Nanobody design against a Streptomyces acyl carrier protein

Target, acyl carrier protein from Streptomyces: MSEAYDVVAEILTGKFQVPAEQVTPEATLGALELDSLALVEFDLTLQERIGVRFGSDAVTAGTTLAEAADGINTKLAAVDAATSAP

Starting nanobody, numbered sequentially along the chain rather than by an antibody scheme: QVQLQESGGGLVQAGGSLRLSCAASGSLSSINRMDWDRQAPGKQRELVATIFREGLLRYADSVKGRFTISRDNAKNTVYLQMNSLKPEDTAVYYCNAKEFDSFGDVEAYWGQGTQVTVSS

This is the structural model for those sequences.
Amino acid sequence: MSEAYDVVAEILTGKFQVPAEQVTPEATLGALELDSLALVEFDLTLQERIGVRFGSDAVTAGTTLAEAADGINTKLAAVDAATSAP
Amino acid sequence: QVQLQESGGGLVQAGGSLRLSCAASGSLSSINRMDWDRQAPGKQRELVATIFREGLLRYADSVKGRFTISRDNAKNTVYLQMNSLKPEDTAVYYCNAKEFDSFGDVEAYWGQGTQVTVSS
Repeated sequence: MSEAYDVVAEILTGKFQVPAEQVTPEATLGALELDSLALVEFDLTLQERIGVRFGSDAVTAGTTLAEAADGINTKLAAVDAATSAP
Repeated sequence: QVQLQESGGGLVQAGGSLRLSCAASGSLSSINRMDWDRQAPGKQRELVATIFREGLLRYADSVKGRFTISRDNAKNTVYLQMNSLKPEDTAVYYCNAKEFDSFGDVEAYWGQGTQVTVSS
């Protein structure tokens, strides 16, 4: 599902004012120059919007936006499975 | 604290359409997403569609292009428009609402389900 990438891109271009031309699936978080406070705010914004976040365990300066989106999709699938039975 | 009631199910011939409704009431301000799930006899429940508070949509691959989730905030109602129905769409369809807290914990609220039967 590509919807996670769209959320990542919207947060970056809107809230963090990253130029849209720099937001590509191949871009890395390090190349976009988000400092540690920006990454925390990004993660909390992600949690607010779709109820999941990276946390501390999978995101580095070398992580591409495509990889971040794939990680978010994996976390969404876990939420879907954990809450799918009454 | 959140109550959900599905309606709009029924019997329809293959190729037909139905629109399901999920009316929500109670303490809705903390609800972050609404889902439609379905469960056919003898099968595991499947996520069909999601609408998030900010309008982002997700669909299962098996329904993309045929089903549309939408929301009417004035009526606190979420819809599933189902077009080009196939016998394999036969299932009980459930609405659920999810809220997330700042720690990532999720609480889910479920409706009782509505039967959709697609005849060939």

All structures and binding effects here were computed, and only experiments could confirm them.

1. The binder was altered by F52→M/Y59→W/S102→W, and its predicted grip on the target loosened. In the starting design, the first baseline, F52 in CDR2 rested against target I50, S102 in CDR3 made a backbone hydrogen bond to target Q47, and Y59 had no steady partner. The mutant could not be placed reliably, so the responsible swap remained unknown.

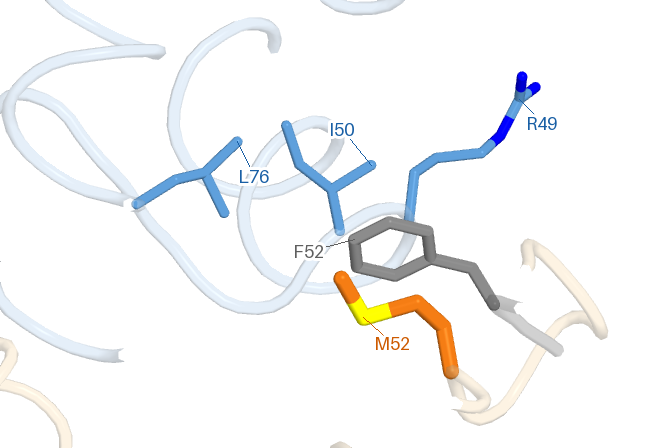
The F52→M swap near target R49, I50 and L76, with the old side chain gray, the new one orange and target residues blue. Dashes in these pictures mark polar contacts in a single prediction; some don't hold up in repeat predictions, and the text doesn't count them.

2. R58→Y/F100→Q was predicted to be weaker than the baseline. R58 in CDR2 had formed a salt bridge with target D80, and F100 in CDR3 had lain against target G51. No dependable pose emerged. Tyrosine lacks the positive charge and glutamine lacks the ring, and either loss could have mattered.

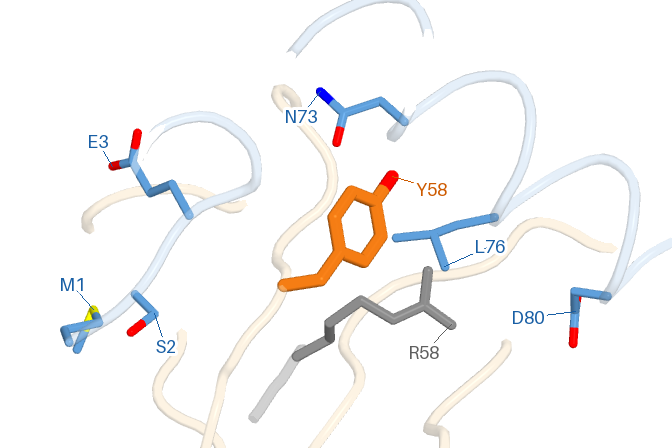
The R58→Y swap with target E3, L76 and D80.

3. With R58→G/S102→E in place, the binder was expected to bind far more loosely. Its position on the target became uncertain. Glycine left nothing to pair with target D80, while glutamate added negative charge beside Q47 of an already acidic target, so both swaps were plausibly unfavorable.

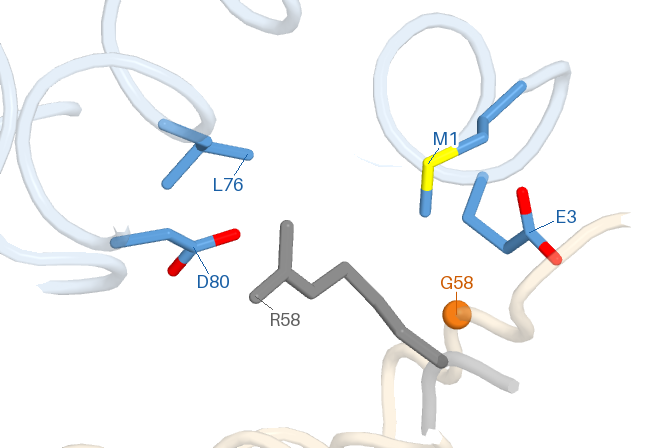
The R58→G swap with target E3, L76 and D80.

4. Prediction placed F52→W/Y59→R above the baseline. Where F52 had touched only target I50, W52 reached L76 too and hydrogen-bonded to the I50 backbone. Tryptophan offers a broader ring and an NH donor, which probably suited this hydrophobic patch. R59, also in CDR2, just grazed target E3. Both swaps were carried forward, despite the loss of hydrogen bonds from binder K98 to target T83 and from binder S102 to target Q47.

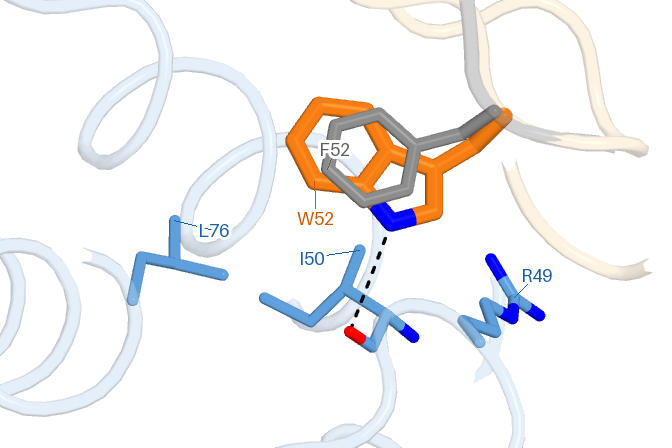
The F52→W swap with target R49, I50 and L76.

5. The swaps W52→F/E54→A loosened the binder's modelled grip. F52 still met target I50 and L76 but could not make the backbone hydrogen bond. A54 in CDR2 still touched target R49, without the salt bridge E54 had made. In CDR3, K98 regained its bond to target T83, and F100 traded target I50 for V79. The two lost polar links probably explained the decline, though their shares could not be separated.

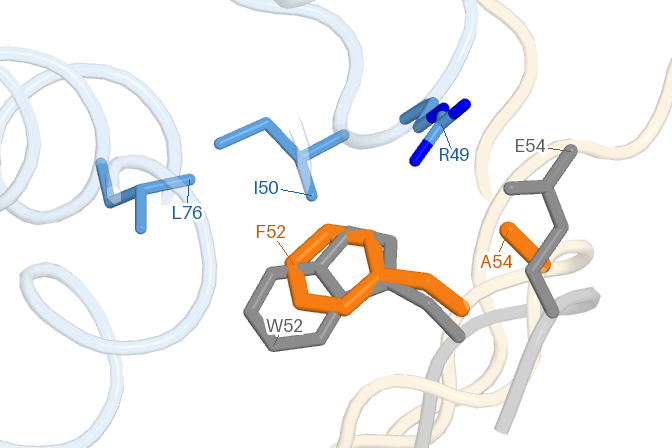
The W52→F/E54→A swaps with target R49, I50 and L76.

6. Against the baseline, K98→G/V106→Y was computed to be far weaker. Both CDR3 residues had leaned on target T83, and V106 on V79 as well. The mutant had no trustworthy pose. Removing the lysine side chain may have cost support for the loop, but this pair could not show what tyrosine did alone.

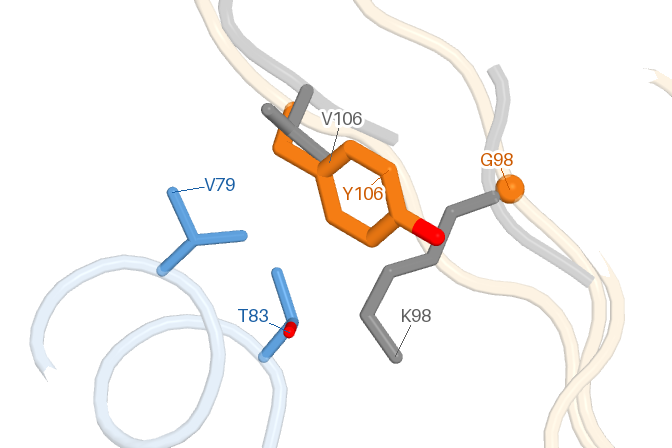
The V106→Y/K98→G mutant laid onto the earlier design's pose, with target V79 and T83.

7. Once R58→K/S102→P was introduced, the binder was predicted to bind more loosely. K58 kept the salt bridge to target D80 and added contact with E3, while P102 brushed target Q47 as serine had. Framework W110 lost contact with target A85. These small shifts did not clearly explain the result, although proline restricts a loop's backbone and lysine offers fewer hydrogen-bond donors than arginine.

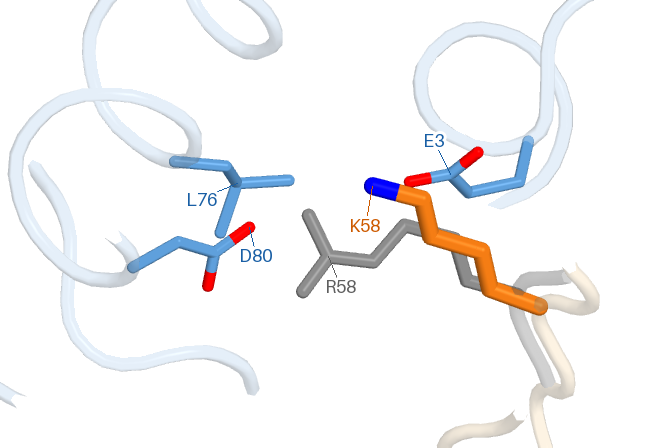
The R58→K swap with target E3, L76 and D80.

8. The calculation put F100→H/A108→M far below the baseline. F100 had spread across target R49, I50 and G51, and A108 in CDR3 had sat against target T83. No convincing complex was found. Histidine may have been too polar to replace phenylalanine, or methionine too long for the space alanine filled.

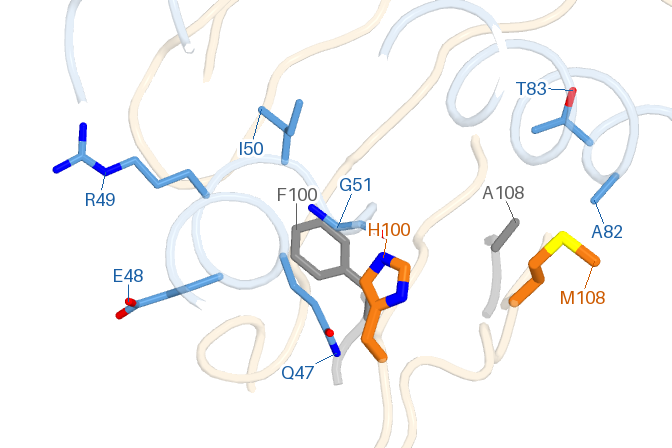
The F100→H/A108→M swaps with target R49, I50, G51 and T83.

9. The binder received L57→K/F100→R, and its predicted grip slackened greatly. L57 in CDR2 had only skimmed target E3, whereas F100 had covered target R49 through G51. The new pose was unresolved. Glutamine, histidine and now arginine at position 100 had all accompanied declines, suggesting a preference for a nonpolar side chain, though each came with another swap.

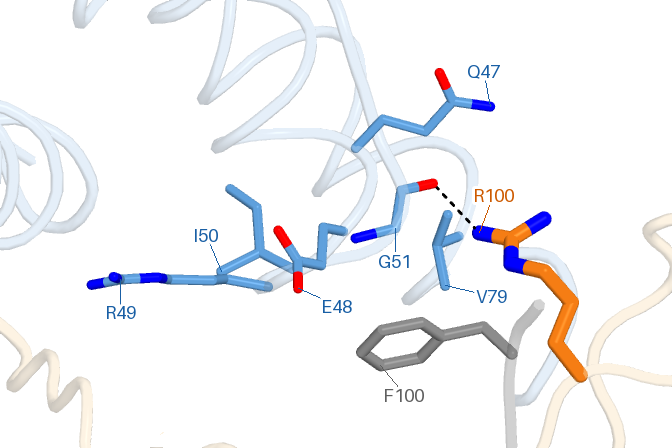
The F100→R swap with target R49, I50 and G51.

10. L57→I/D105→N came out stronger than the baseline in the prediction. I57 made the same faint contact with target E3 as leucine, and CDR3 position 105 had no steady partner before or after. These contacts did not explain the gain, although shedding a negative charge may have helped against an acidic target. The mutant became the baseline.

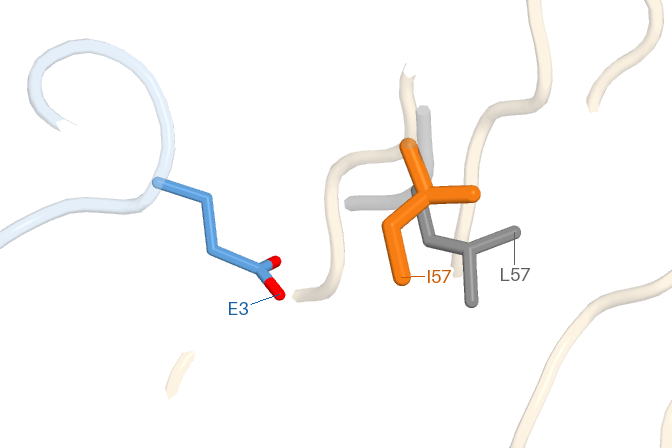
The L57→I swap with target E3.

11. Carrying R59→F/D101→S, the binder was expected to hold the target more loosely. In the current baseline, R59 lay against target E3 with a salt bridge and a backbone hydrogen bond, but F59 hardly reached it. In CDR3, D101's backbone bond to target Q47 faded to a light touch with serine. Binder R58 also lost target L76, and framework K64 lost target E3. New contacts from binder K98 to target V79 and T83 apparently did not compensate.

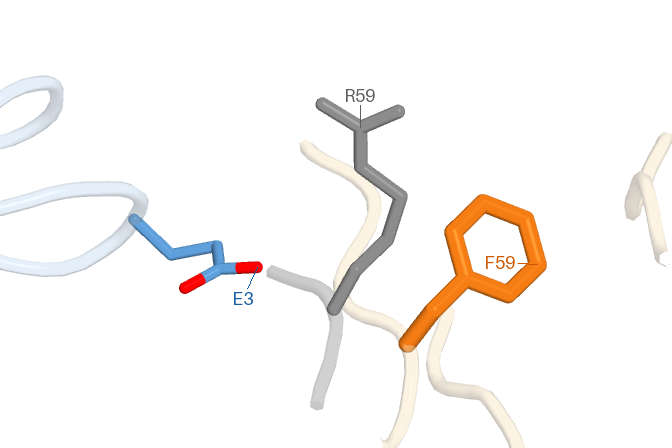
The R59→F swap with target E3.

12. Modelling ranked W52→L/R59→F far below the baseline. No reliable placement was obtained. Leucine could not supply tryptophan's broad ring over target I50 and L76 or its hydrogen bond, and phenylalanine could not pair with the charge of target E3. Since R59→F had appeared in a milder decline, losing W52 plausibly added to the damage, although the accompanying swaps differed.

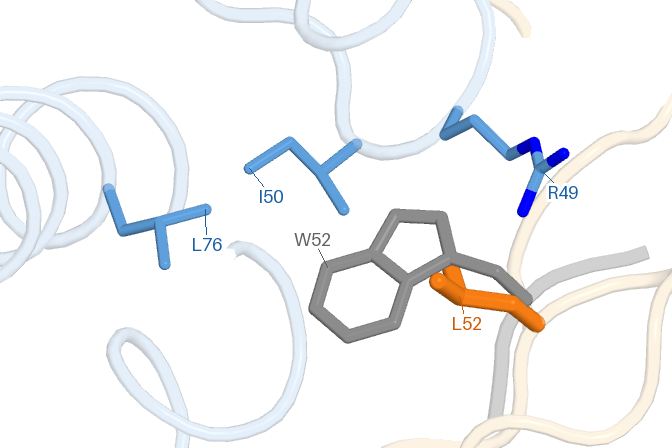
The W52→L swap with target R49, I50 and L76.

13. The binder was changed by L56→G/R58→S, which greatly loosened its computed grip. L56 in CDR2 had rested on target V7 and E10, while R58 had touched target L76 and paired with D80. The mutant's binding mode was left undetermined. Shortening both side chains probably stripped away nonpolar contact and charge pairing together.

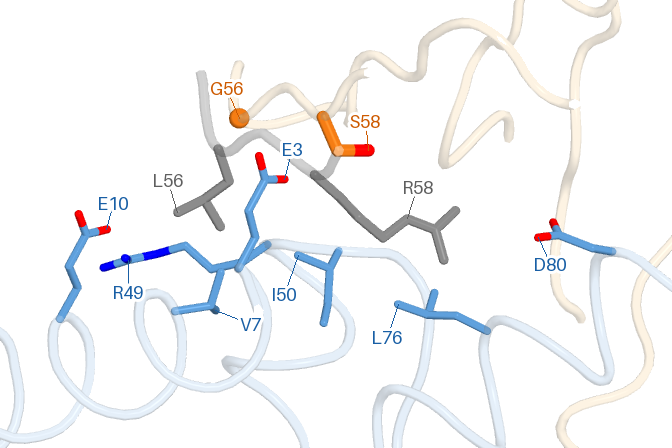
The R58→S/L56→G swaps with target V7, E10, L76 and D80.

14. Compared with the baseline, E54→Q/G104→L was predicted to be far weaker. Q54 lay against target R49 just as E54 did in this baseline, where it formed no salt bridge. In CDR3, G104 had grazed target Q47, but L104 met target K75 instead. Binder R58 lost target L76, and R59 lost its backbone bond to target E3. New contacts from binder K64, F100 and S102, to target E3, V79 and R53 respectively, suggested a shifted interface. Leucine may have displaced the loop, or the charge at position 54 may still have mattered.

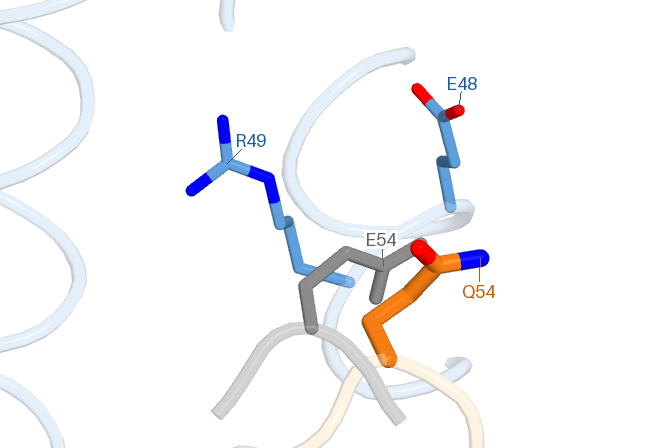
The E54→Q swap with target E48 and R49.

15. After I57→V/G104→S, the binder was modelled as binding more loosely. S104 gained a hydrogen bond to target Q47, and V57 skimmed target E3 as isoleucine had. Elsewhere, binder R58 lost target L76, R59 lost its salt bridge to target E3, and K64 lost contact with that same glutamate. These losses apparently outweighed the new bond.

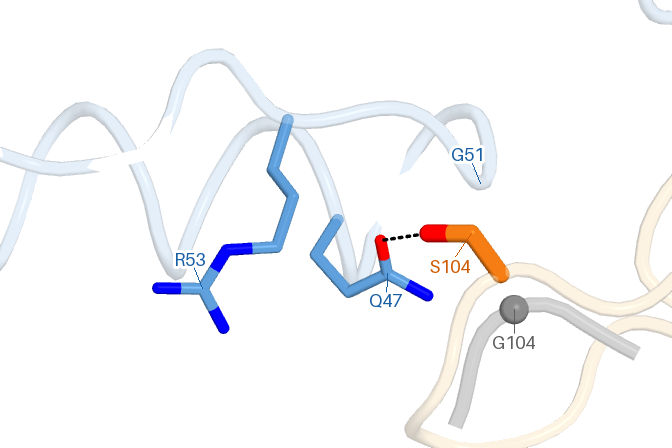
The G104→S swap with target Q47, G51 and R53.

16. The prediction set K98→W/S102→N far below the baseline. K98 had lain against target T83, and S102 had lightly touched target Q47. The mutant could not be positioned with confidence. Both glycine and tryptophan at position 98 had now accompanied large declines, hinting that lysine's slender shape or charge mattered, though neither was tested alone.

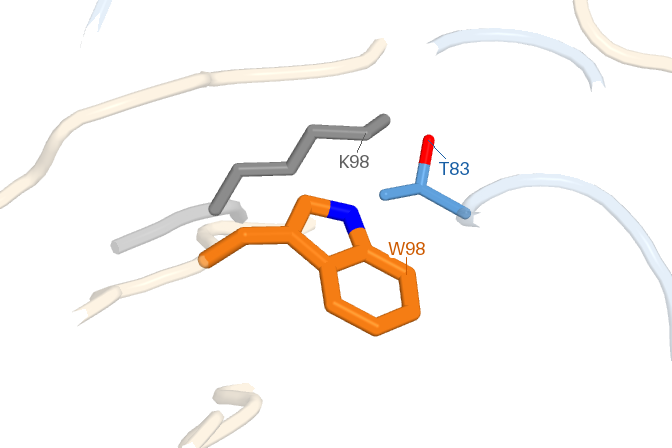
The K98→W swap with target T83.

17. The binder was altered in CDR3 by F103→L/G104→D/V106→Y, and its predicted grip tightened. D104 turned a faint contact with target Q47 into a hydrogen bond and added a salt bridge to target R53, which neither leucine nor serine could offer. Y106 kept valine's contacts with target V79 and T83, reached G51 and hydrogen-bonded to its backbone. L103 brushed target R53, where F103 had had no steady partner, and binder S102 gained a backbone bond to R53. All three swaps were kept, and none could be credited alone. Tyrosine was evidently tolerated here, suggesting that the decline in mutant 6 owed more to K98→G or to that combination.

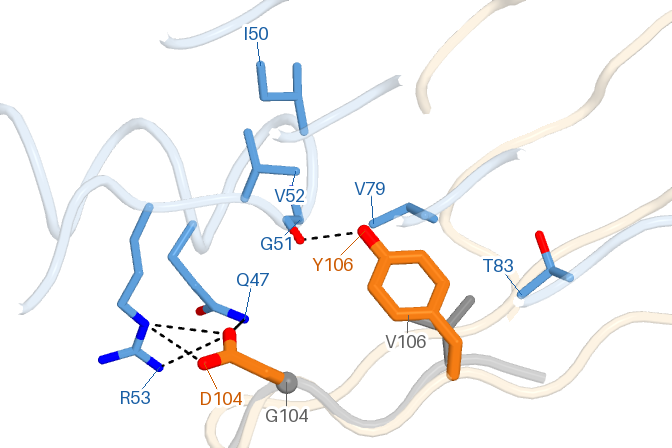
The V106→Y/G104→D swaps with target Q47, G51, R53, V79 and T83.

Mutant 17 was the best design overall, carrying F52→W/L57→I/Y59→R/F103→L/G104→D/D105→N/V106→Y. It was predicted to bind far better than the start, with moderate confidence in the modelled interface.

Final sequence: QVQLQESGGGLVQAGGSLRLSCAASGSLSSINRMDWDRQAPGKQRELVATIWREGLIRRADSVKGRFTISRDNAKNTVYLQMNSLKPEDTAVYYCNAKEFDSLDNYEAYWGQGTQVTVSS

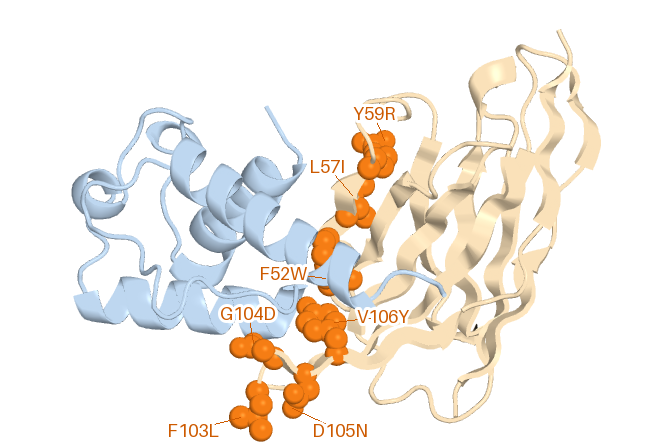
The whole final complex, with the target pale blue, the binder pale orange and side chains that differ from the start as orange spheres.

The predictions favored a binder that covered the target's nonpolar patches with large side chains and matched the charges around them. Aromatic residues carried the center: W52 on target I50 and L76, F100 on target I50 and G51, and Y106 on target G51, V79 and T83. W52 and Y106 also hydrogen-bonded to the target backbone. Binder L56 covered target V7, E10 and R49, K98 lay against target T83, and framework R45 and W110 met the target's tail around A85.

At the edges, the favored charges were positive at binder R33 and R58 for target D80, positive at R59 for target E3, and negative at E54 and D104 for target R49 and R53. Backbone hydrogen bonds from binder D101 and S102 tied CDR3 to target Q47 and R53.

Swaps to avoid, on these predictions, were smaller side chains at binder positions 52 and 56, polar ones at 100, loss of the charge at 54 or 59, and replacement of R58, K98 or S102. Because every mutant combined swaps, each of these preferences remained an inference.